Q: What surface does this nanobody cover on its target, tRNA 2-thiouridine synthesizing protein A?

Target: MDETSVTEVDVRGLRCPLPALRTLKALRRAPAGGVLNVLADDPLARIDVPNAAREAGAELLAIRPEGAGLSFLIRSAGPNSDPRA

Starting nanobody: QVQLQESGGGLVQPGGSLRLSCAASGFNIDDYFMRWYRQAPGEEREFVAFINSIVNLINYADSVKGRFTISRDNGKNTLYLQMNSLKPEDTAVYFCVASRTNRNRSWGQGTQVTVSS

Folding the sequences together gives this model.
């Protein structure tokens, strides 16, 4: 591990709904306080990735230009903190 | 366009201290994941410390916790590594590393730290 607790989730080249689904899956598997750097270039990602973060109860820290797409920095709330069962 | 220049290395006795500097240009260090790595002769590069203000994280390798402190000065666009209680096993070339992603890391040329009596 890069000892930084920042995990890269590279979904460039993927289109709706994959960037959001991959982001949600990664957030639900991340330890509490862990940070994801989600890389996406789907035009809808500016809407879809923040929505996935909200669904996971995660905190969107920043949205930054990165190449032709965007970098989303997201802090995880921990493994599946939503007790739907 | 990312440029990194380390300085502050040298020869120091065991138990001594050094402060390394990494002057950055072409980018704002607050917007990047900034790291120190080190490489002893014949060994692979080893993580030392991490800082980023957007994600509000500072991390250290276990081998340096409590002895090394990573910091930055926004006004000078400079990353620092304060190294206290130095040991012979800290002898290495120390590299400043900048990235926005895991694949496009920019490395400085390194500064030699030698801990010997």

A: It lies across several strands, their neighboring loops and the acidic N-terminal segment. All structures and binding effects here are computed, not measured, and may be mistaken. Numbering is sequential along each chain, with no antibody scheme.

Q: What does N28T+N102K do?

A: N28 in CDR1 has no stable contact, while N102 in CDR3 rests against target E8 and makes a backbone hydrogen bond to it. Predicted affinity rises, and both substitutions carry forward. T28 makes no lasting contact, K102 keeps the same interactions, and binder F50 and L57 now meet target S5 and V35, respectively. Lysine may suit the acidic surroundings, but neither substitution is tested alone.

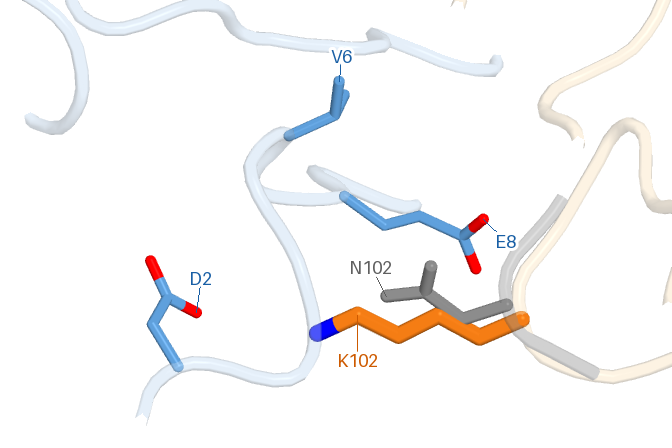
N102K near target D2, V6 and E8, with the old side chain gray, the new one orange and target residues blue. Only one of the repeated predictions is pictured each time, with dashes for its possible hydrogen bonds; only those that persist from model to model count as bonds in the text.

Q: And N59Q+R103S+R105M?

A: N59 in CDR2 hydrogen-bonds to target S5. In CDR3, R103 sits near target R12, and R105 grazes target E3. This variant outperforms in silico and becomes the best design so far.

Q59 lies against target T4 and bonds to both the side chain and backbone of S5, while S103 and M105 make only glancing contacts. Binder R35 gains a salt bridge to target D2, nearby aromatic packing shifts, and binder Y37 loses target E3. Glutamine's reach and reduced repulsion from target R12 may both help.

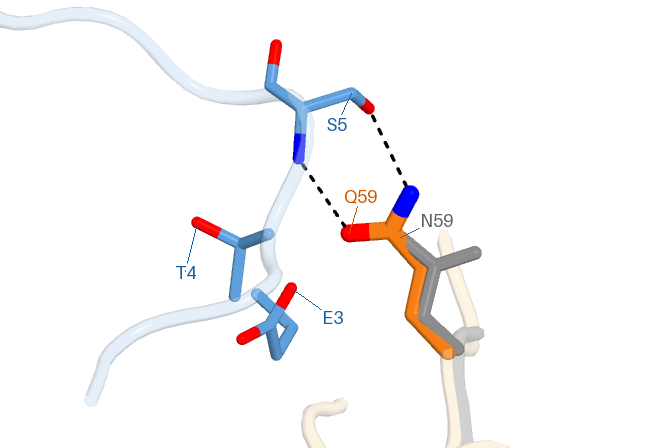
N59Q beside target E3, T4 and S5.

Q: What about R35F+L57M?

A: R35 in CDR1 holds that bridge to target D2, and L57 in CDR2 skims target S5, V6 and V35. Predicted affinity falls sharply, so neither is kept. No reliable complex emerges, which leaves loss of the bridge as only a possible cause.

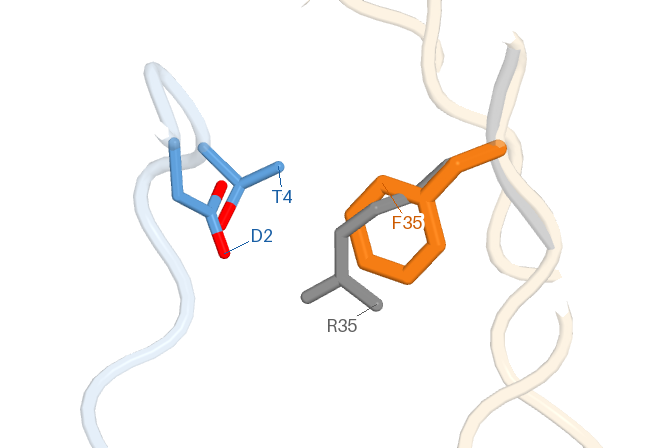
R35F overlaid on the earlier pose, near target D2 and T4.

Q: How does Q59N+K102L fare?

A: Q59 engages target T4 and S5, and K102 engages target E8. The pair is predicted to be strongly deleterious. N59 bonds only to the backbone of target T4. L102 keeps the backbone bond and touches target V6, T7 and E8, while binder R100 shifts its backbone bond from target N37 to R64. The added packing apparently cannot offset the altered bonds or lost charge.

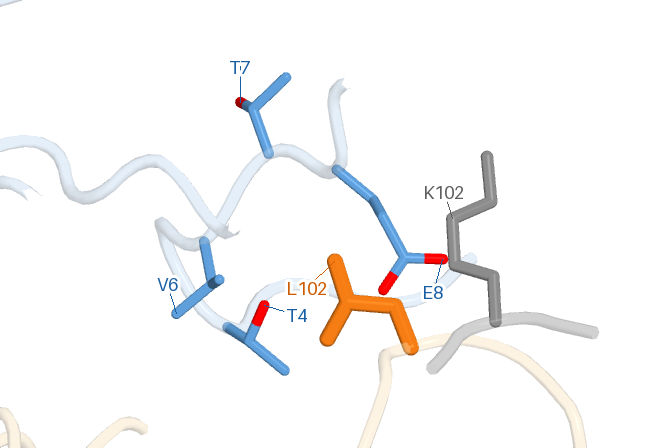
K102L with target T4, V6, T7 and E8.

Q: What happens with F33M+R35F+I54L?

A: F33 in CDR1 covers target V6 and N37, R35 pairs with target D2, and I54 in CDR2 meets target L73. The variant greatly underperforms in silico, with no dependable pose. Positions 33 and 54 stay hydrophobic, so shape or the missing bridge may matter.

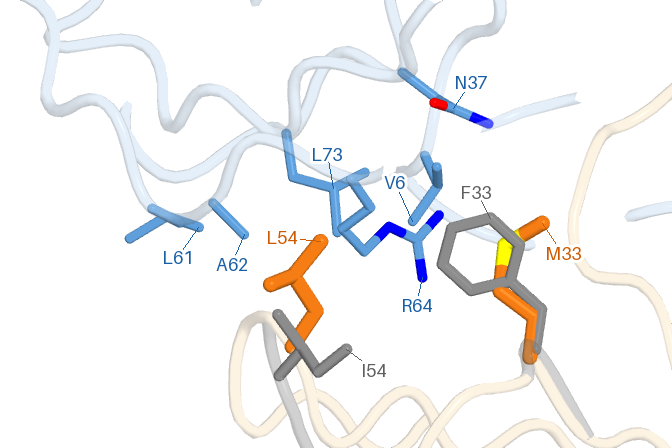
F33M+I54L overlaid on the earlier pose, near target V6, N37 and L73.

Q: And R35H+F50Y+L57D?

A: R35 bridges to target D2, F50 in CDR2 covers target T4 and V6, and L57 lightly brushes target S5, V6 and V35. Predicted affinity falls steeply, and the placement is uncertain. Putting a hydroxyl and a carboxylate near valines could be costly.

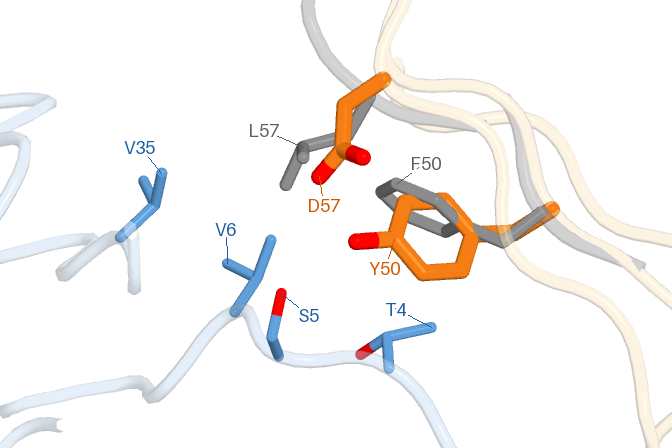
F50Y+L57D overlaid on the earlier pose, near target T4, V6 and V35.

Q: What comes of R35K+N56D+K102Y?

A: R35 and K102 contact target D2 and E8, respectively, and N56 in CDR2 grazes target R75. The combination is predicted to be highly deleterious. Its contacts cannot be trusted, but a less positive binder may suit this largely acidic site poorly.

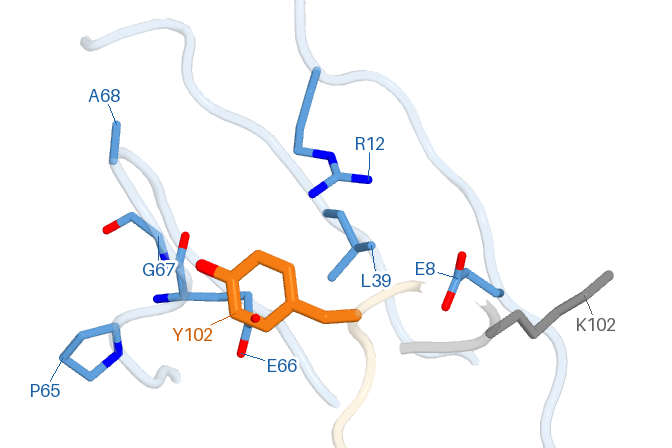
K102Y overlaid on the earlier pose, near target E8, R12 and E66.

Q: How about F33N+L57Y+Q59L?

A: F33 rests on target V6 and N37, L57 skims the patch around target V35, and Q59 bonds to target S5. In silico, the variant underperforms badly and finds no convincing arrangement. Leucine cannot supply glutamine's side-chain hydrogen bonds, and asparagine offers little hydrophobic surface; either could contribute.

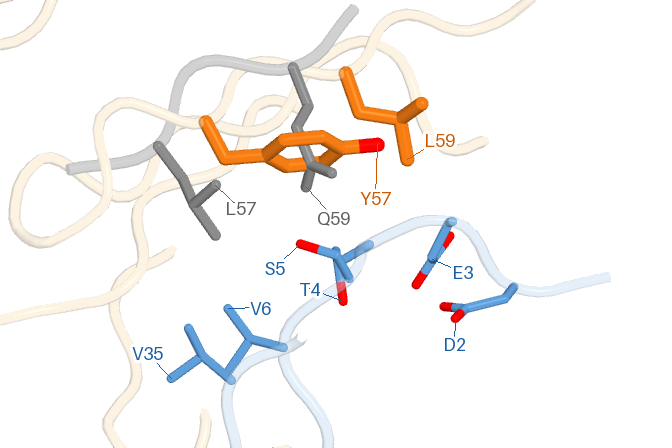
L57Y+Q59L with target T4, S5, V6 and V35.

Q: What does D31E+F33G+Q59K do?

A: D31 in CDR1 makes a backbone bond to target R64, F33 covers target V6 and N37, and Q59 holds target S5. Predicted affinity falls far, with no trustworthy geometry. Glycine may leave a gap where the ring sits, and lysine's side chain cannot accept hydrogen bonds.

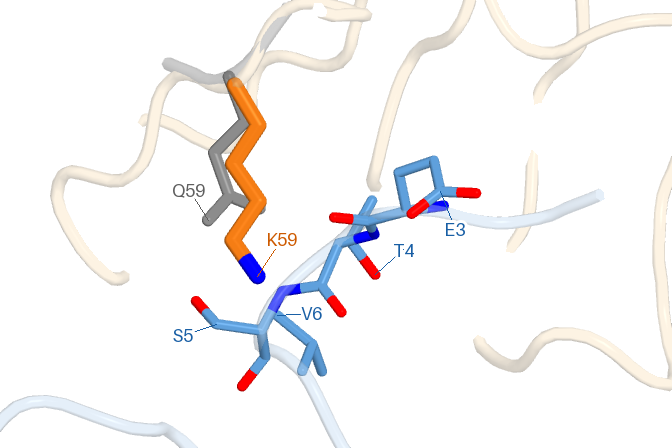
Q59K overlaid on the earlier pose, near target E3, T4 and S5.

Q: And R35H+R100W?

A: R35 pairs with target D2. R100 in CDR3 forms a salt bridge with target E66, hydrogen-bonds to target N37 and P65, and leans on target R64 despite their like charges. This is predicted to be severely deleterious. The binding mode is unresolved, plausibly because both arginines lose their charge pairing.

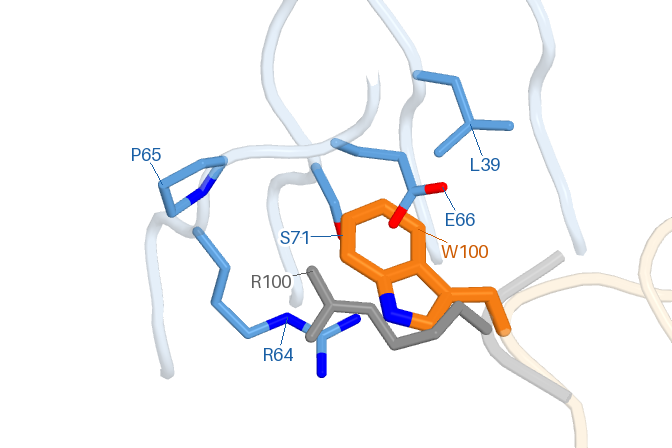
R100W overlaid on the earlier pose, near target R64, P65 and E66.

Q: What about I54P+Q59N+K102F+N104G?

A: I54, Q59 and K102 contact target L73, S5 and E8, respectively, while N104 has no regular partner. The variant underperforms by a wide margin in silico and cannot be placed reliably. Proline and glycine might disturb the loops, though the four effects cannot be separated.

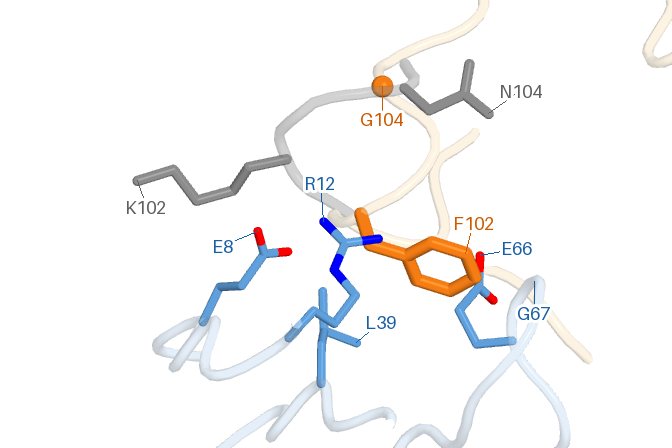
K102F+N104G overlaid on the earlier pose, near target E8, L39 and E66.

Q: How does N56Q+S103G compare?

A: N56 just reaches target R75, and S103 brushes target E8 and R12. Predicted affinity falls sharply, with no credible complex. Such faint contacts do not explain the loss.

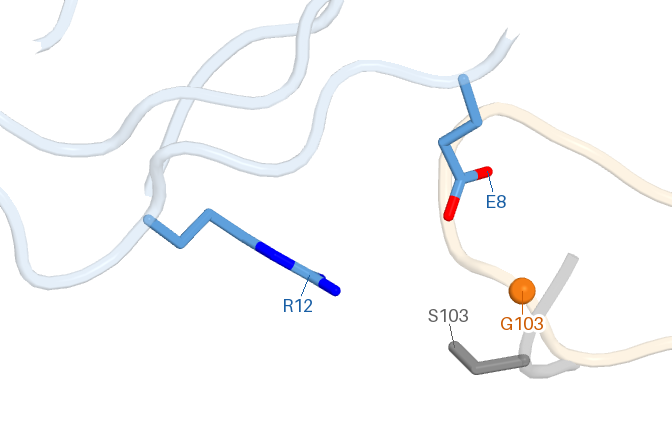
S103G overlaid on the earlier pose, near target E8 and R12.

Q: And D31E+F33S+Q59H?

A: D31 bonds to target R64, F33 lies over target V6 and N37, and Q59 bonds to target S5. The set is predicted to be strongly deleterious, and its pose is uncertain. Serine may be too small to replace the ring, or histidine may misplace the hydrogen bonds.

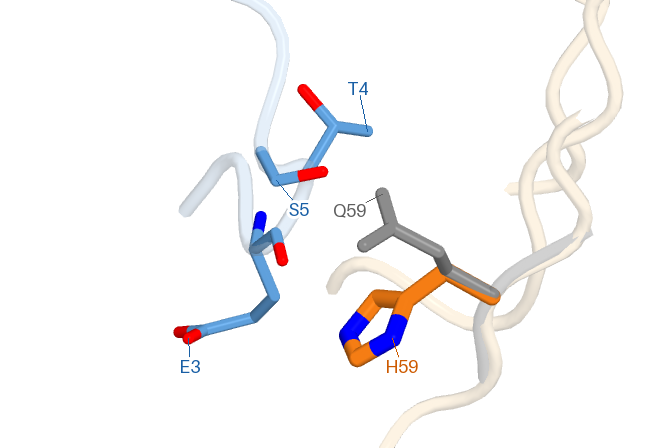
Q59H overlaid on the earlier pose, near target E3, T4 and S5.

Q: What happens with Q59N+K102L+M105R?

A: Q59 holds target T4 and S5, K102 meets target E8, and M105 grazes target D2. Predicted affinity falls heavily, leaving no dependable contacts to inspect. Q59N+K102L already fares poorly, so restoring arginine evidently does not rescue it.

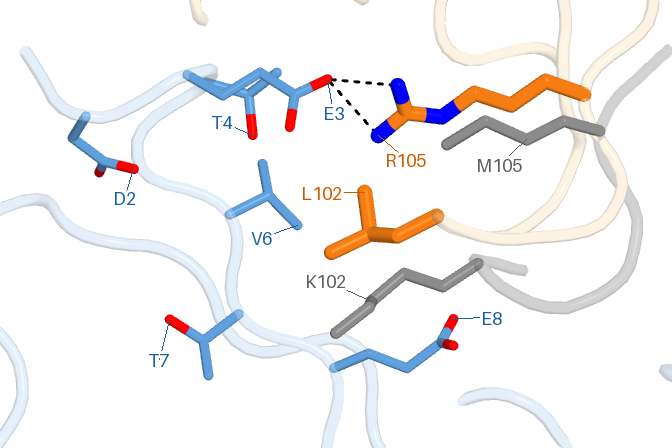
K102L+M105R with target D2, E3, V6 and E8.

Q: How about F50Y+R100Q?

A: F50 covers target T4 and V6, while R100 engages target N37, R64, P65 and E66. The pair greatly underperforms in silico, without a settled pose. Neutral glutamine cannot form the salt bridge, and tyrosine's hydroxyl may fit poorly.

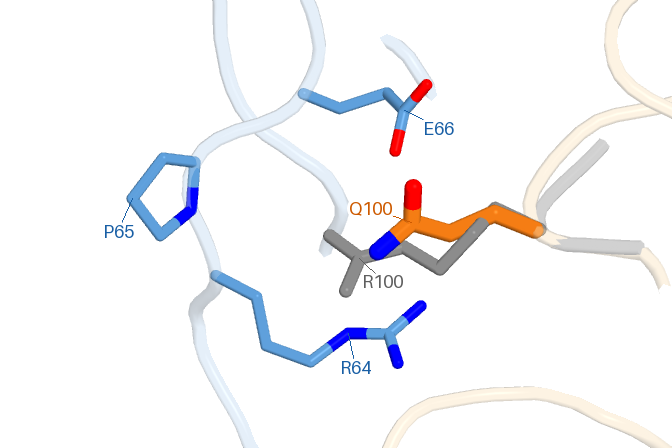
R100Q overlaid on the earlier pose, near target R64, P65 and E66.

Q: What comes of V55A+K102F?

A: V55 in CDR2 nestles among target V35, L61 and L73, with a backbone bond to target R75. K102 contacts target E8. The variant is predicted to be highly deleterious, and its arrangement is unclear. Alanine may underfill the hydrophobic patch, while phenylalanine removes a potentially useful charge.

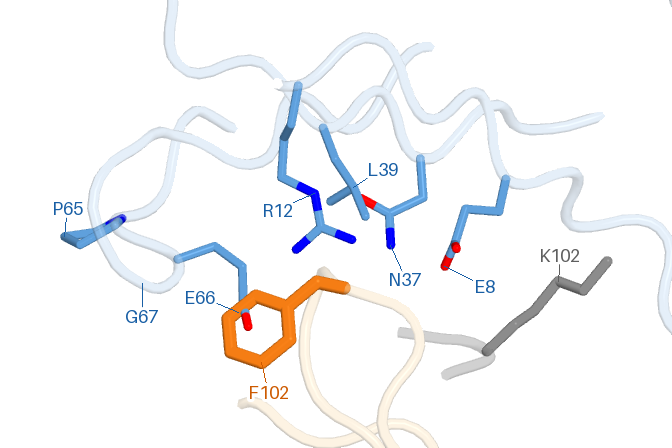
K102F overlaid on the earlier pose, near target E8, N37 and L39.

Q: And R35F+N52F+L57M+S99G?

A: R35 bridges to target D2, and L57 skims target S5, V6 and V35. Neither N52 in CDR2 nor S99 in CDR3 has a stable contact. Predicted affinity rises, and all four are kept.

F35 meets target M1, F52 rests on target L73, and M57 settles against target S5, V6 and V35, while G99 has no steady partner. Binder K102 takes over the bridge to target D2. Binder V55 and R100 stop packing against target L73 and R64, respectively.

Because R35F+L57M alone fares so poorly, N52F, S99G or both make the difference in this setting. The new ring may extend the hydrophobic contact, and glycine may let CDR3 adjust.

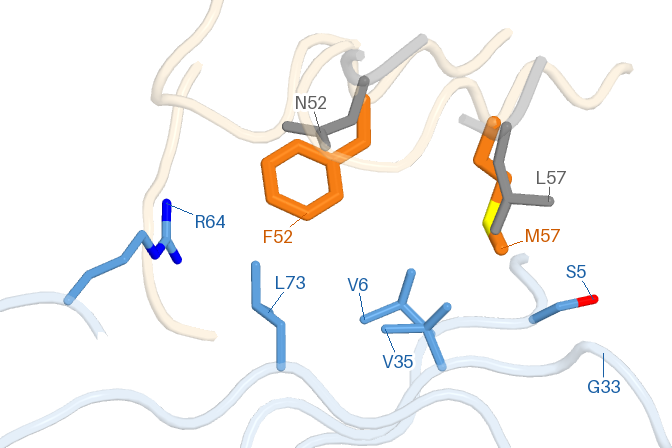
L57M+N52F with target S5, V6, V35 and L73.

Q: Which design is best overall?

A: That variant, which carries N28T+R35F+N52F+L57M+N59Q+S99G+N102K+R103S+R105M. It far outperforms the starting nanobody in silico, and its interface is predicted with confidence.

Final nanobody: QVQLQESGGGLVQPGGSLRLSCAASGFTIDDYFMFWYRQAPGEEREFVAFIFSIVNMIQYADSVKGRFTISRDNGKNTLYLQMNSLKPEDTAVYFCVAGRTKSNMSWGQGTQVTVSS

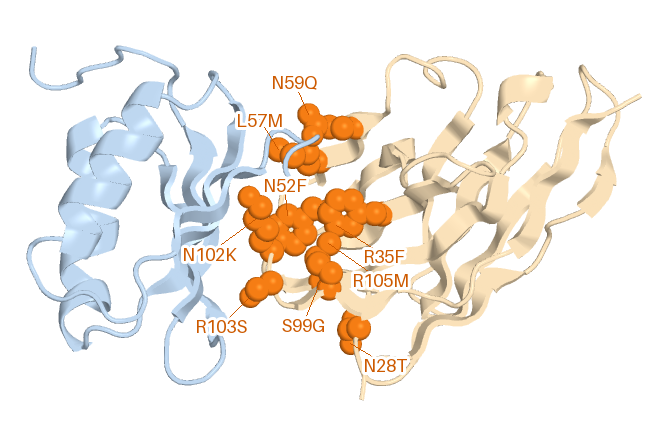
The final complex, with the target pale blue, the binder pale orange and side chains that differ from the start as orange spheres.

Q: What does this target want from a binder?

A: The predictions favor hydrophobic cover over the strands and N-terminal segment. Binder F33, F50 and M57 gather around target V6, F35 and M105 meet target M1, and framework F47 lies against target E3 and T4. Binder F52, I54 and V55 together cover target V35, L61 and L73, while T101 touches target L39 and E66.

They also favor long polar side chains alongside that packing: glutamine at binder position 59 for target S5, arginine at 100 for target P65 and E66, and lysine at 102 for target D2. Backbone hydrogen bonds from binder positions 31, 55, 100 and 102 complete the modelled interface.

They disfavor variants that shrink binder F33 or V55, add a hydroxyl to F50, replace Q59, or remove the charge from R100 or K102. A positive charge beside target R12 may also be worth avoiding. These lessons come from combined substitutions, so context matters: giving up binder R35 is predicted to be beneficial only in a variant where packing grows and target D2 finds another partner.